Engineer: A proline beside a tyrosine marks the loop at the heart of this site on the protocatechuate 3,4-dioxygenase beta subunit from Tropicimonas. Our binder is an antibody Fv, numbered sequentially along each chain.

Target: MSGTRVDRGRRRLALGAPALLLGATVSGPVSALTTTPKQSEGPFYPRNIPSDSDADLTVFNNKRAPGEVIEMVGRLFTTKGQLLPGGRIEIWHCDVNGVYAHVGRNTPPGFQGFGAVRTDSSGAYRFRTTLPGIYPGRTRHIHVKVRGANGAALTTQMYFPGEPGNERDGLLRRARNPAALIARNEPGPPPRYVFDIVLG

Starting binder: VH: EVKLVESGGGLVQPGGSLRLSCATSGFDFSEYYMAWVRQPPGKALEWLAFIMTKDYDGTTDYSASVKGRFTISRDNSQSILYLQMNTLRAEDSATYYCARFNYDLGALDYWGQGTLVTVSA VL: QVLMTQTPLSLPVSLGDQASISCRSSQSLPYGKGNGHLEWYLQKPGQSPKLLIYKVSNRASGVPDRFSGSGSGTDFTLKISRVEAEDLGVYYCFQALLMPFTFGGGTKLEIK

Predicted complex (target, then binder):
């Protein structure tokens, strides 16, 4: 089974090395996980899904996107902590200059701007993309749309840690739990941003 | 033709309130971010407030000079931008402009002619 | 907040002169990587401001090619190759990338 998804959660555990690329926390009976907060879709979700919609947004039409390469990774959960394989995770975001590919006319060649994956057998997903630029009114972010194989759906946004704009972004500040929308950074080339997702 | 027309300015005492309106026409108002900018007589322009579209829940931001006292809002059905000004001070005396923000340009591409607010005892 | 410093505050010229106006920001525009973001406006006597230049170097519709913008990082310049009477007024730089948005203090272009 192949699939990809975006992820959220409070805590991660590494399982044993031979069985595991991902960690999970197991609490006693019932850590009900809190659902990932909803956020507005915004105006830039593609009207038509691009034919090149794979999980690598850094290459489009045989050209490479400018900007800093990053990874976005995580797992998809239910509120009961069950991993959700086979879910669909879509992301879209602006290029290094704050311009959305399928809406803006100045998007550089090679910027895909939208990607989709299904979560694998361990509920995990991975995207390779560029670090979004900033545009007026918003801190740095990636838009996320999720549909679980169980039929649950979520539209939200992932935010980046350490951004000065996080203190001024009205959508983030008004979220029910803003900290749940801020990815955890794992340094390295490329930097990796961990975003676990809890569907309700 | 894009038009923005401010109204509601006038003379007011310190501590008072005014509501400014900006009537717009010639473009799809609901698709644009909007702003208020003021200019005290003989002084520089000062950005005051910004309001995003419905797709961003009408999110707003304010300069520190007016935050907590002024409220920007919009009525998309009537294509009108508002500025509610409370607890007015003498330093709020200025010409007030509404302006359209063009996302593709990253700029305030059309401005109204302004409305004068005078705050004096 | 991004501070925008314009120089000079007043620029007396004769018609036909070249004029050059500087704007310096307290932070790089853009924040991080990417193309520059800075706008220029002209406010003629008794009028509302009008957009001249957006994104550092792009002329707005109807703006004559004697106007040019340049710069990057924190240092930006507006040049007028040959000043005409209609160019007189106050020029403002502006950044609308990092909240709160901020104007420079203005440069008055006037006849000697």
């Amino acid at each position: 089974m192949s699939g990809t998804r975006v992820d959220r959660g409070r805590r991660r555990l590494a399982l044993g090395a031979p069985a595991l690329l991902l960690g999970a926390t197991v609490s006693g009976p019932v850590s009900a996980l809190t659902t990932t907060p909803k956020q507005s879709e915004g105006p830039f979700y593609p009207r038509n899904i691009p034919s090149d919609s794979d999980a690598d947004l850094t290459v489009f039409n045989n050209k490479r996107a400018p900007g800093e390469v990053i990874e976005m990774v995580g797992r998809l959960f239910t509120t009961k902590g069950q991993l959700l394989p086979g879910g669909r995770i879509e992301i879209w975001h602006c290029d290094v200059n704050g311009v959305y590919a399928h809406v803006g006319r100045n998007t550089p060649p090679g910027f895909q701007g939208f990607g989709a994956v299904r979560t694998d057998s361990s509920g995990a997903y991975r995207f390779r993309t560029t670090l979004p630029g900033i545009y007026p009114g918003r801190t740095r972010h990636i838009h996320v749309k999720v549909r679980g194989a169980n039929g649950a759906a979520l539209t939200t946004q992932m935010y980046f840690p350490g951004e000065p704009g996080n203190e001024r972004d009205g959508l983030l500040r008004r979220a029910r739990n803003p900290a749940a929308l801020i990815a955890r950074n794992e340094p390295g080339p490329p930097p990796r941003y961990v975003f676990d997702i809890v569907l309700g | 033709e894009v038009k923005l027309v401010e109204s509601g300015g006038g003379l007011v005492q310190p501590g008072g309130s005014l509501r400014l309106s900006c009537a717009t026409s010639g473009f799809d108002f609901s698709e644009y971010y909007m702003a208020w900018v003021r200019q005290p007589p003989g002084k520089a322009l000062e950005w005051l407030a910004f309001i995003m579209t419905k797709d961003y829940d009408g999110t707003t931001d304010y300069s520190a000079s007016v935050k907590g006292r002024f409220t920007i809002s919009r009525d998309n059905s009537q294509s009108i931008l508002y500025l509610q000004m409370n607890t007015l001070r003498a330093e709020d005396s200025a010409t007030y402009y509404c302006a359209r923000f063009n996302y593709d340009l990253g700029a305030l591409d059309y401005w109204g002619q302004g409305t004068l607010v005078t705050v004096s005892a | 907040q991004v501070l925008m410093t314009q120089t000079p505050l007043s620029l007396p010229v004769s018609l036909g002169d070249q004029a050059s106006i500087s704007c310096r920001s307290s932070q790089s525009l853009p924040y991080g990587k990417g193309n520059g973001h800075l706008e220029w406006y002209l406010q003629k006597p008794g009028q509302s401001p009008k957009l001249l230049i957006y994104k550092v170097s792009n002329r707005a519709s109807g703006v004559p090619d004697r106007f040019s913008g340049s710069g990057s990082g924190t240092d930006f310049t507006l040049k007028i190759s040959r000043v005409e009477a209609e160019d007189l007024g106050v020029y403002y730089c502006f950044q609308a990338l990092l909240m709160p948005f901020t104007f420079g203090g203005g440069t008055k272009l006037e006849i000697k």

Analyst: That proline is target Pro136. All structures and binding effects here are computed, not measured. Binder residues are marked heavy or light, and the rest are the target's.

Engineer: Following light G34S in CDR-L1, how does the binder compare with the starting sequence?

Analyst: It is predicted to bind far worse. Glycine only brushes Val96 and Asn97, and the serine variant has no reliable pose, so contacts cannot explain the drop.

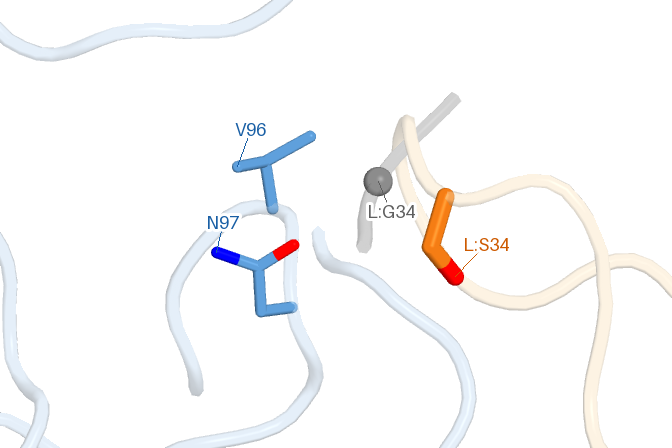
Light G34S near Val96 and Asn97, with the old side chain gray, the new one orange and target residues blue. The close-ups each come from a single predicted structure, whose polar contacts are dashed; a bond that most other predictions lack is treated as absent in the text.

Engineer: How would heavy F101L in CDR-H3 change engagement?

Analyst: It greatly strengthens predicted engagement and becomes the parent sequence, our best so far. Both side chains rest on Pro136. Heavy Tyr56 gains hydrogen bonds to Arg138 and His143, while others to Gly98 and Asn97 disappear. The smaller leucine may let the interface settle differently.

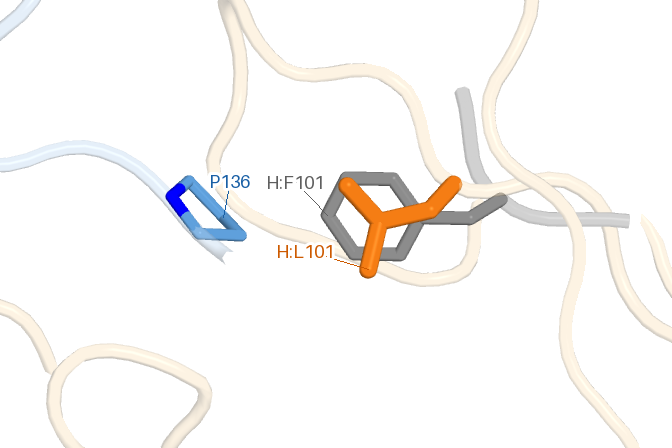
Heavy F101L beside Pro136.

Engineer: Are light Y31I, G32R and H37Y, all in CDR-L1, likely to make it stickier?

Analyst: No, it is predicted to be far less sticky. Light Ile31 loses the tyrosine's packing on Ile134, Glu163 and Pro164 and its hydrogen bonds. Light Arg32 meets Val96 and light Tyr37 meets Tyr135 and Pro136, but heavy Tyr56 loses its new bonds. No single edit can be blamed.

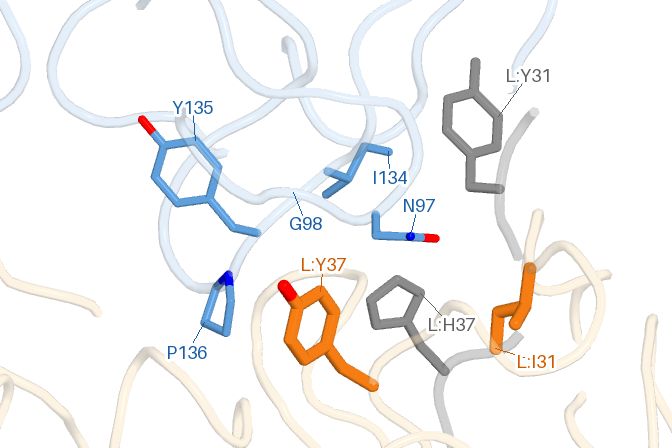
Light Y31I and H37Y near Asn97, Ile134, Tyr135 and Pro136, with the old binder overlaid on the new pose.

Engineer: How does light L97Q in CDR-L3 compare?

Analyst: Predicted binding is comparable, so the parent sequence stays. Packing on Ile134 fades, while light His37 gains a hydrogen bond to that residue's backbone and light Leu98 meets Pro164, perhaps compensating.

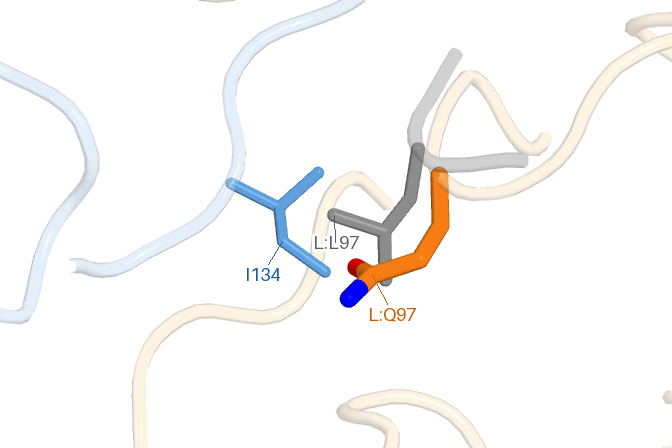
Light L97Q beside Ile134.

Engineer: What do heavy D55G, heavy D104V and light K33G do to engagement?

Analyst: They strengthen it in the prediction, and all carry forward. In CDR-H2, heavy Gly55 gives up packing on Gly42 and Pro43 but keeps the backbone hydrogen bonds to Ser40 and Gly42, which need no side chain. Heavy Val104 plausibly suits nonpolar Val99 better than aspartate does. Light position 33 stays peripheral. The credit belongs to the set.

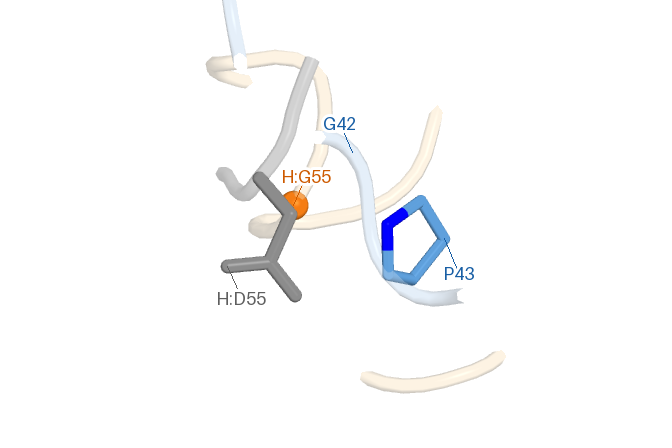
Heavy D55G beside Gly42 and Pro43.

Engineer: Would heavy M52L with light G32R and L97Q be stickier?

Analyst: Yes, it is predicted to be stickier, and becomes the parent sequence. Where glycine only grazes Val96, light Arg32 forms a salt bridge with Glu68, lies against Leu131, and hydrogen-bonds to Tyr193 and, through its backbone, Arg140. Heavy Leu52 loosens contact with Gly137, Arg138 and Leu171, as light Gln97 does with Ile134. Arginine is a plausible contributor, but it is not isolated and makes none of these contacts in the earlier combination.

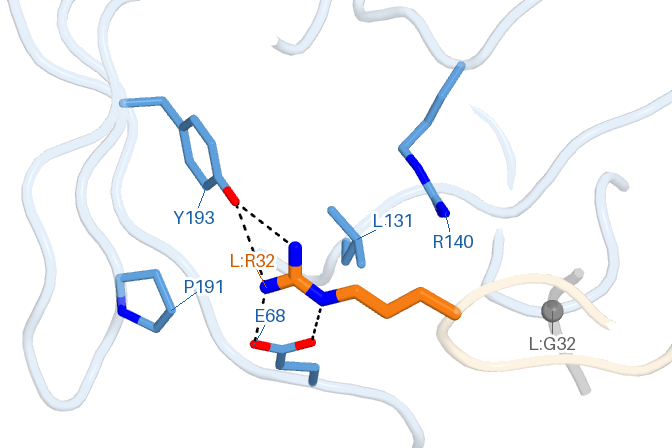
Light G32R among Glu68, Leu131, Arg140 and Tyr193, with the old binder overlaid on the new pose.

Engineer: How does binding compare after heavy G106N with light H37Y and A96G?

Analyst: It is predicted to be far worse, so we keep the parent sequence. Heavy Asn106 and light Tyr37 add backbone-directed hydrogen bonds and press on Tyr135 and Pro136, while light Gly96 largely releases Pro136. Heavy Tyr103 loses Val99 and Tyr100, possibly displaced by crowding.

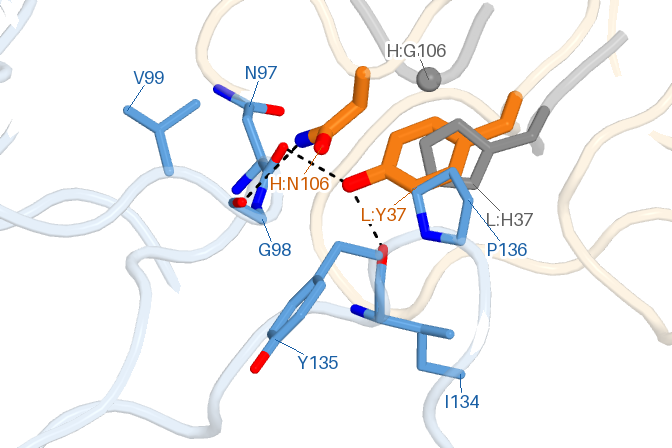
Light H37Y and heavy G106N near Asn97, Gly98, Tyr135 and Pro136.

Engineer: How would heavy Y33H, Y56N and G106A affect engagement?

Analyst: They sharply weaken modelled engagement. Heavy Tyr56 lies against Gly42, Pro43 and Leu171 and hydrogen-bonds to Tyr135, Arg138, His141 and His143. The shorter asparagine keeps only glancing contacts, a likely cost. Heavy His33 trades Tyr135 packing for a bond to the Pro136 backbone, and heavy Ala106 adds packing on that proline.

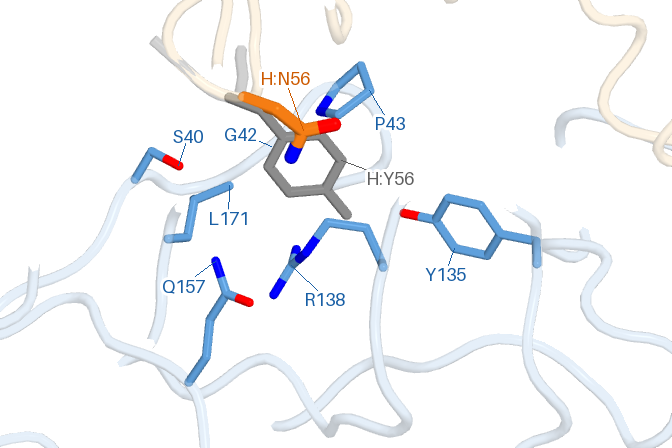
Heavy Y56N near Pro43, Tyr135, Arg138 and Leu171.

Engineer: Are heavy Y56G, heavy D57H and light F101M likely to add stickiness?

Analyst: No, the prediction is far less sticky. Heavy Gly56 holds no lasting contact, and heavy Gly55 loses its backbone bonds. Heavy His57 gains contact with Arg174, and light Met101 keeps the packing on Pro136. Again the missing tyrosine is a suspect, though not isolated.

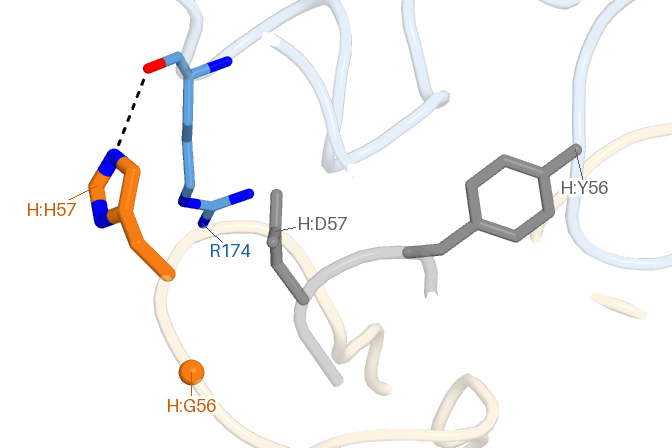
Heavy Y56G and D57H with Arg174, the old binder overlaid on the new pose.

Engineer: How does heavy T53W with light H37W and P100D compare?

Analyst: It is predicted to bind far worse, despite added contacts. Heavy Trp53 reaches Pro43 and Phe44, light Trp37 spreads onto Gly98 and Tyr135, and light Asp100 replaces packing on Arg168 with a salt bridge. But heavy Tyr56 loses its His141 bond, and heavy Tyr103 and Val104 leave Val99. The bulky rings may disturb the fit.

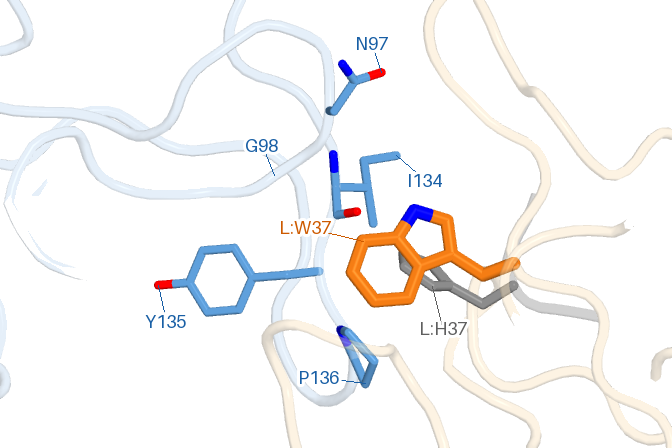
Light H37W near Gly98, Ile134, Tyr135 and Pro136.

Engineer: Does light N35A change engagement?

Analyst: Predicted engagement is about unchanged, and the parent sequence stays. The asparagine has no stable contact in this background and alanine only skims Asn97, so little seems at stake.

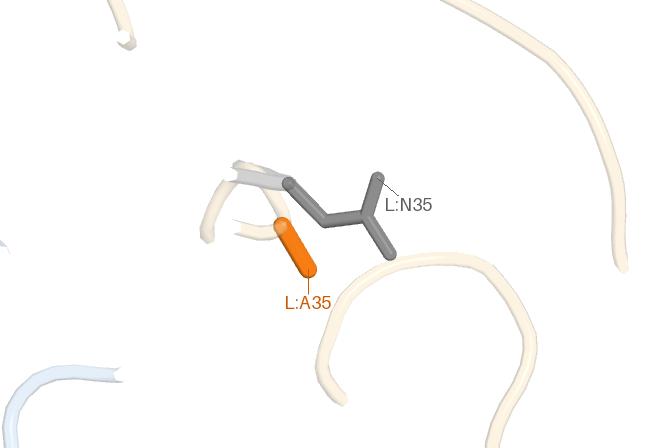
Light N35A, with no target residue close enough to draw.

Engineer: Is light G34S likely to make the current parent sequence stickier?

Analyst: No, stickiness is predicted to stay similar, and it is not kept. A faint touch on Val96 becomes one on Ile134, and light Tyr31 picks up Glu163 and Pro164. The earlier large drop therefore seems to depend on the surrounding sequence.

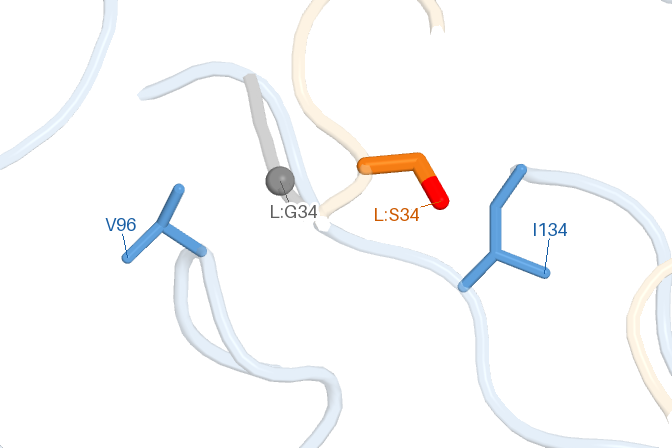
Light G34S near Val96 and Ile134.

Engineer: How does the binder compare following light G33Q?

Analyst: It is expected to bind comparably, so glycine stays. Glutamine turns a graze of Val96 into packing and adds hydrogen bonds with Glu68 and Arg140. The contacts don't explain why this brings no gain.

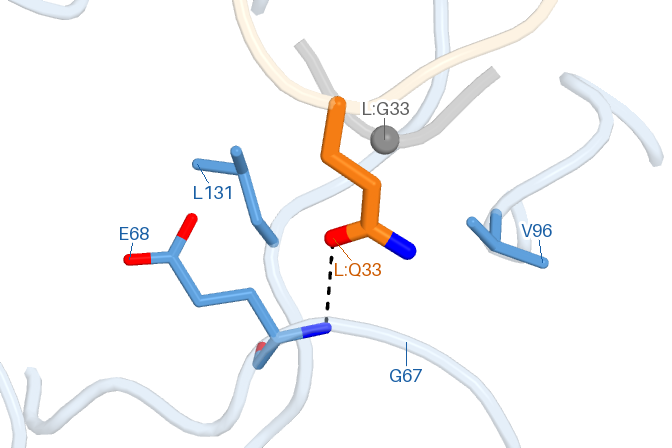
Light G33Q near Glu68, Val96 and Leu131.

Engineer: How would heavy G55I, D57E and Y103M change engagement?

Analyst: They greatly weaken predicted engagement. Heavy Met103 keeps Tyr135 but loses the tyrosine's contacts with Phe44, Val99 and Tyr100. Heavy Ile55 adds packing but drops the Gly42 bond, and heavy Tyr56 loses its bonds to both histidines. Heavy Glu57 gains a salt bridge to Arg174, apparently too little to compensate.

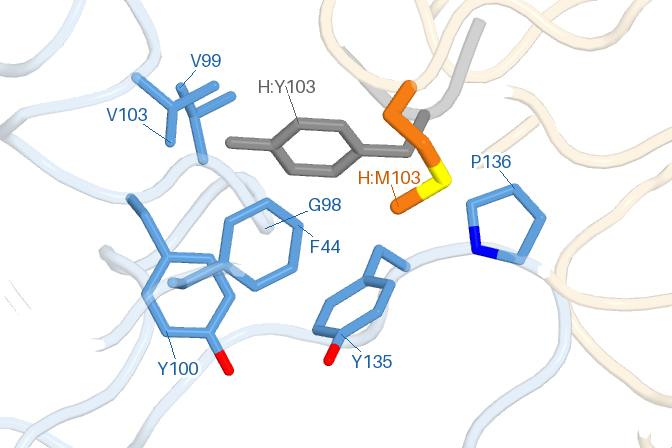
Heavy Y103M near Phe44, Val99, Tyr100 and Tyr135.

Engineer: Which design comes out best overall?

Analyst: The one with heavy M52L, D55G, F101L and D104V, plus light G32R, K33G and L97Q. It is predicted to bind far better than the start, with a confidently modelled interface.

Final binder: VH: EVKLVESGGGLVQPGGSLRLSCATSGFDFSEYYMAWVRQPPGKALEWLAFILTKGYDGTTDYSASVKGRFTISRDNSQSILYLQMNTLRAEDSATYYCARLNYVLGALDYWGQGTLVTVSA VL: QVLMTQTPLSLPVSLGDQASISCRSSQSLPYRGGNGHLEWYLQKPGQSPKLLIYKVSNRASGVPDRFSGSGSGTDFTLKISRVEAEDLGVYYCFQAQLMPFTFGGGTKLEIK

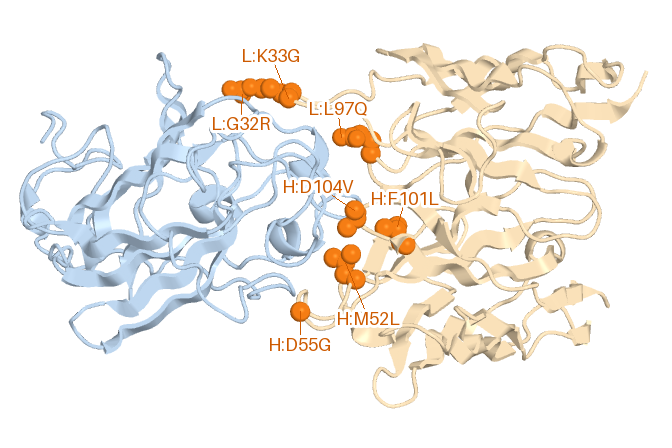
The final complex, with the target pale blue, the binder pale orange and side chains that differ from the start as orange spheres.

Engineer: What does this target want from a binder?

Analyst: The predictions favor leucine over phenylalanine at heavy 101 against Pro136, the one gain traced to a single edit. They also appear to favor tyrosines, which both pack and hydrogen-bond, at heavy 56 by Arg138 and His143 and at heavy 103 by Phe44 and Tyr100. The best design has glycine at heavy 55, a small nonpolar side chain at heavy 104, and arginine at light 32 facing Glu68.

Judging from combined edits, avoid replacing those tyrosines or light Tyr31, and avoid enlarging light His37 or heavy Gly106 near Pro136. Extra contacts bring no predicted benefit in trials where the central ones give way.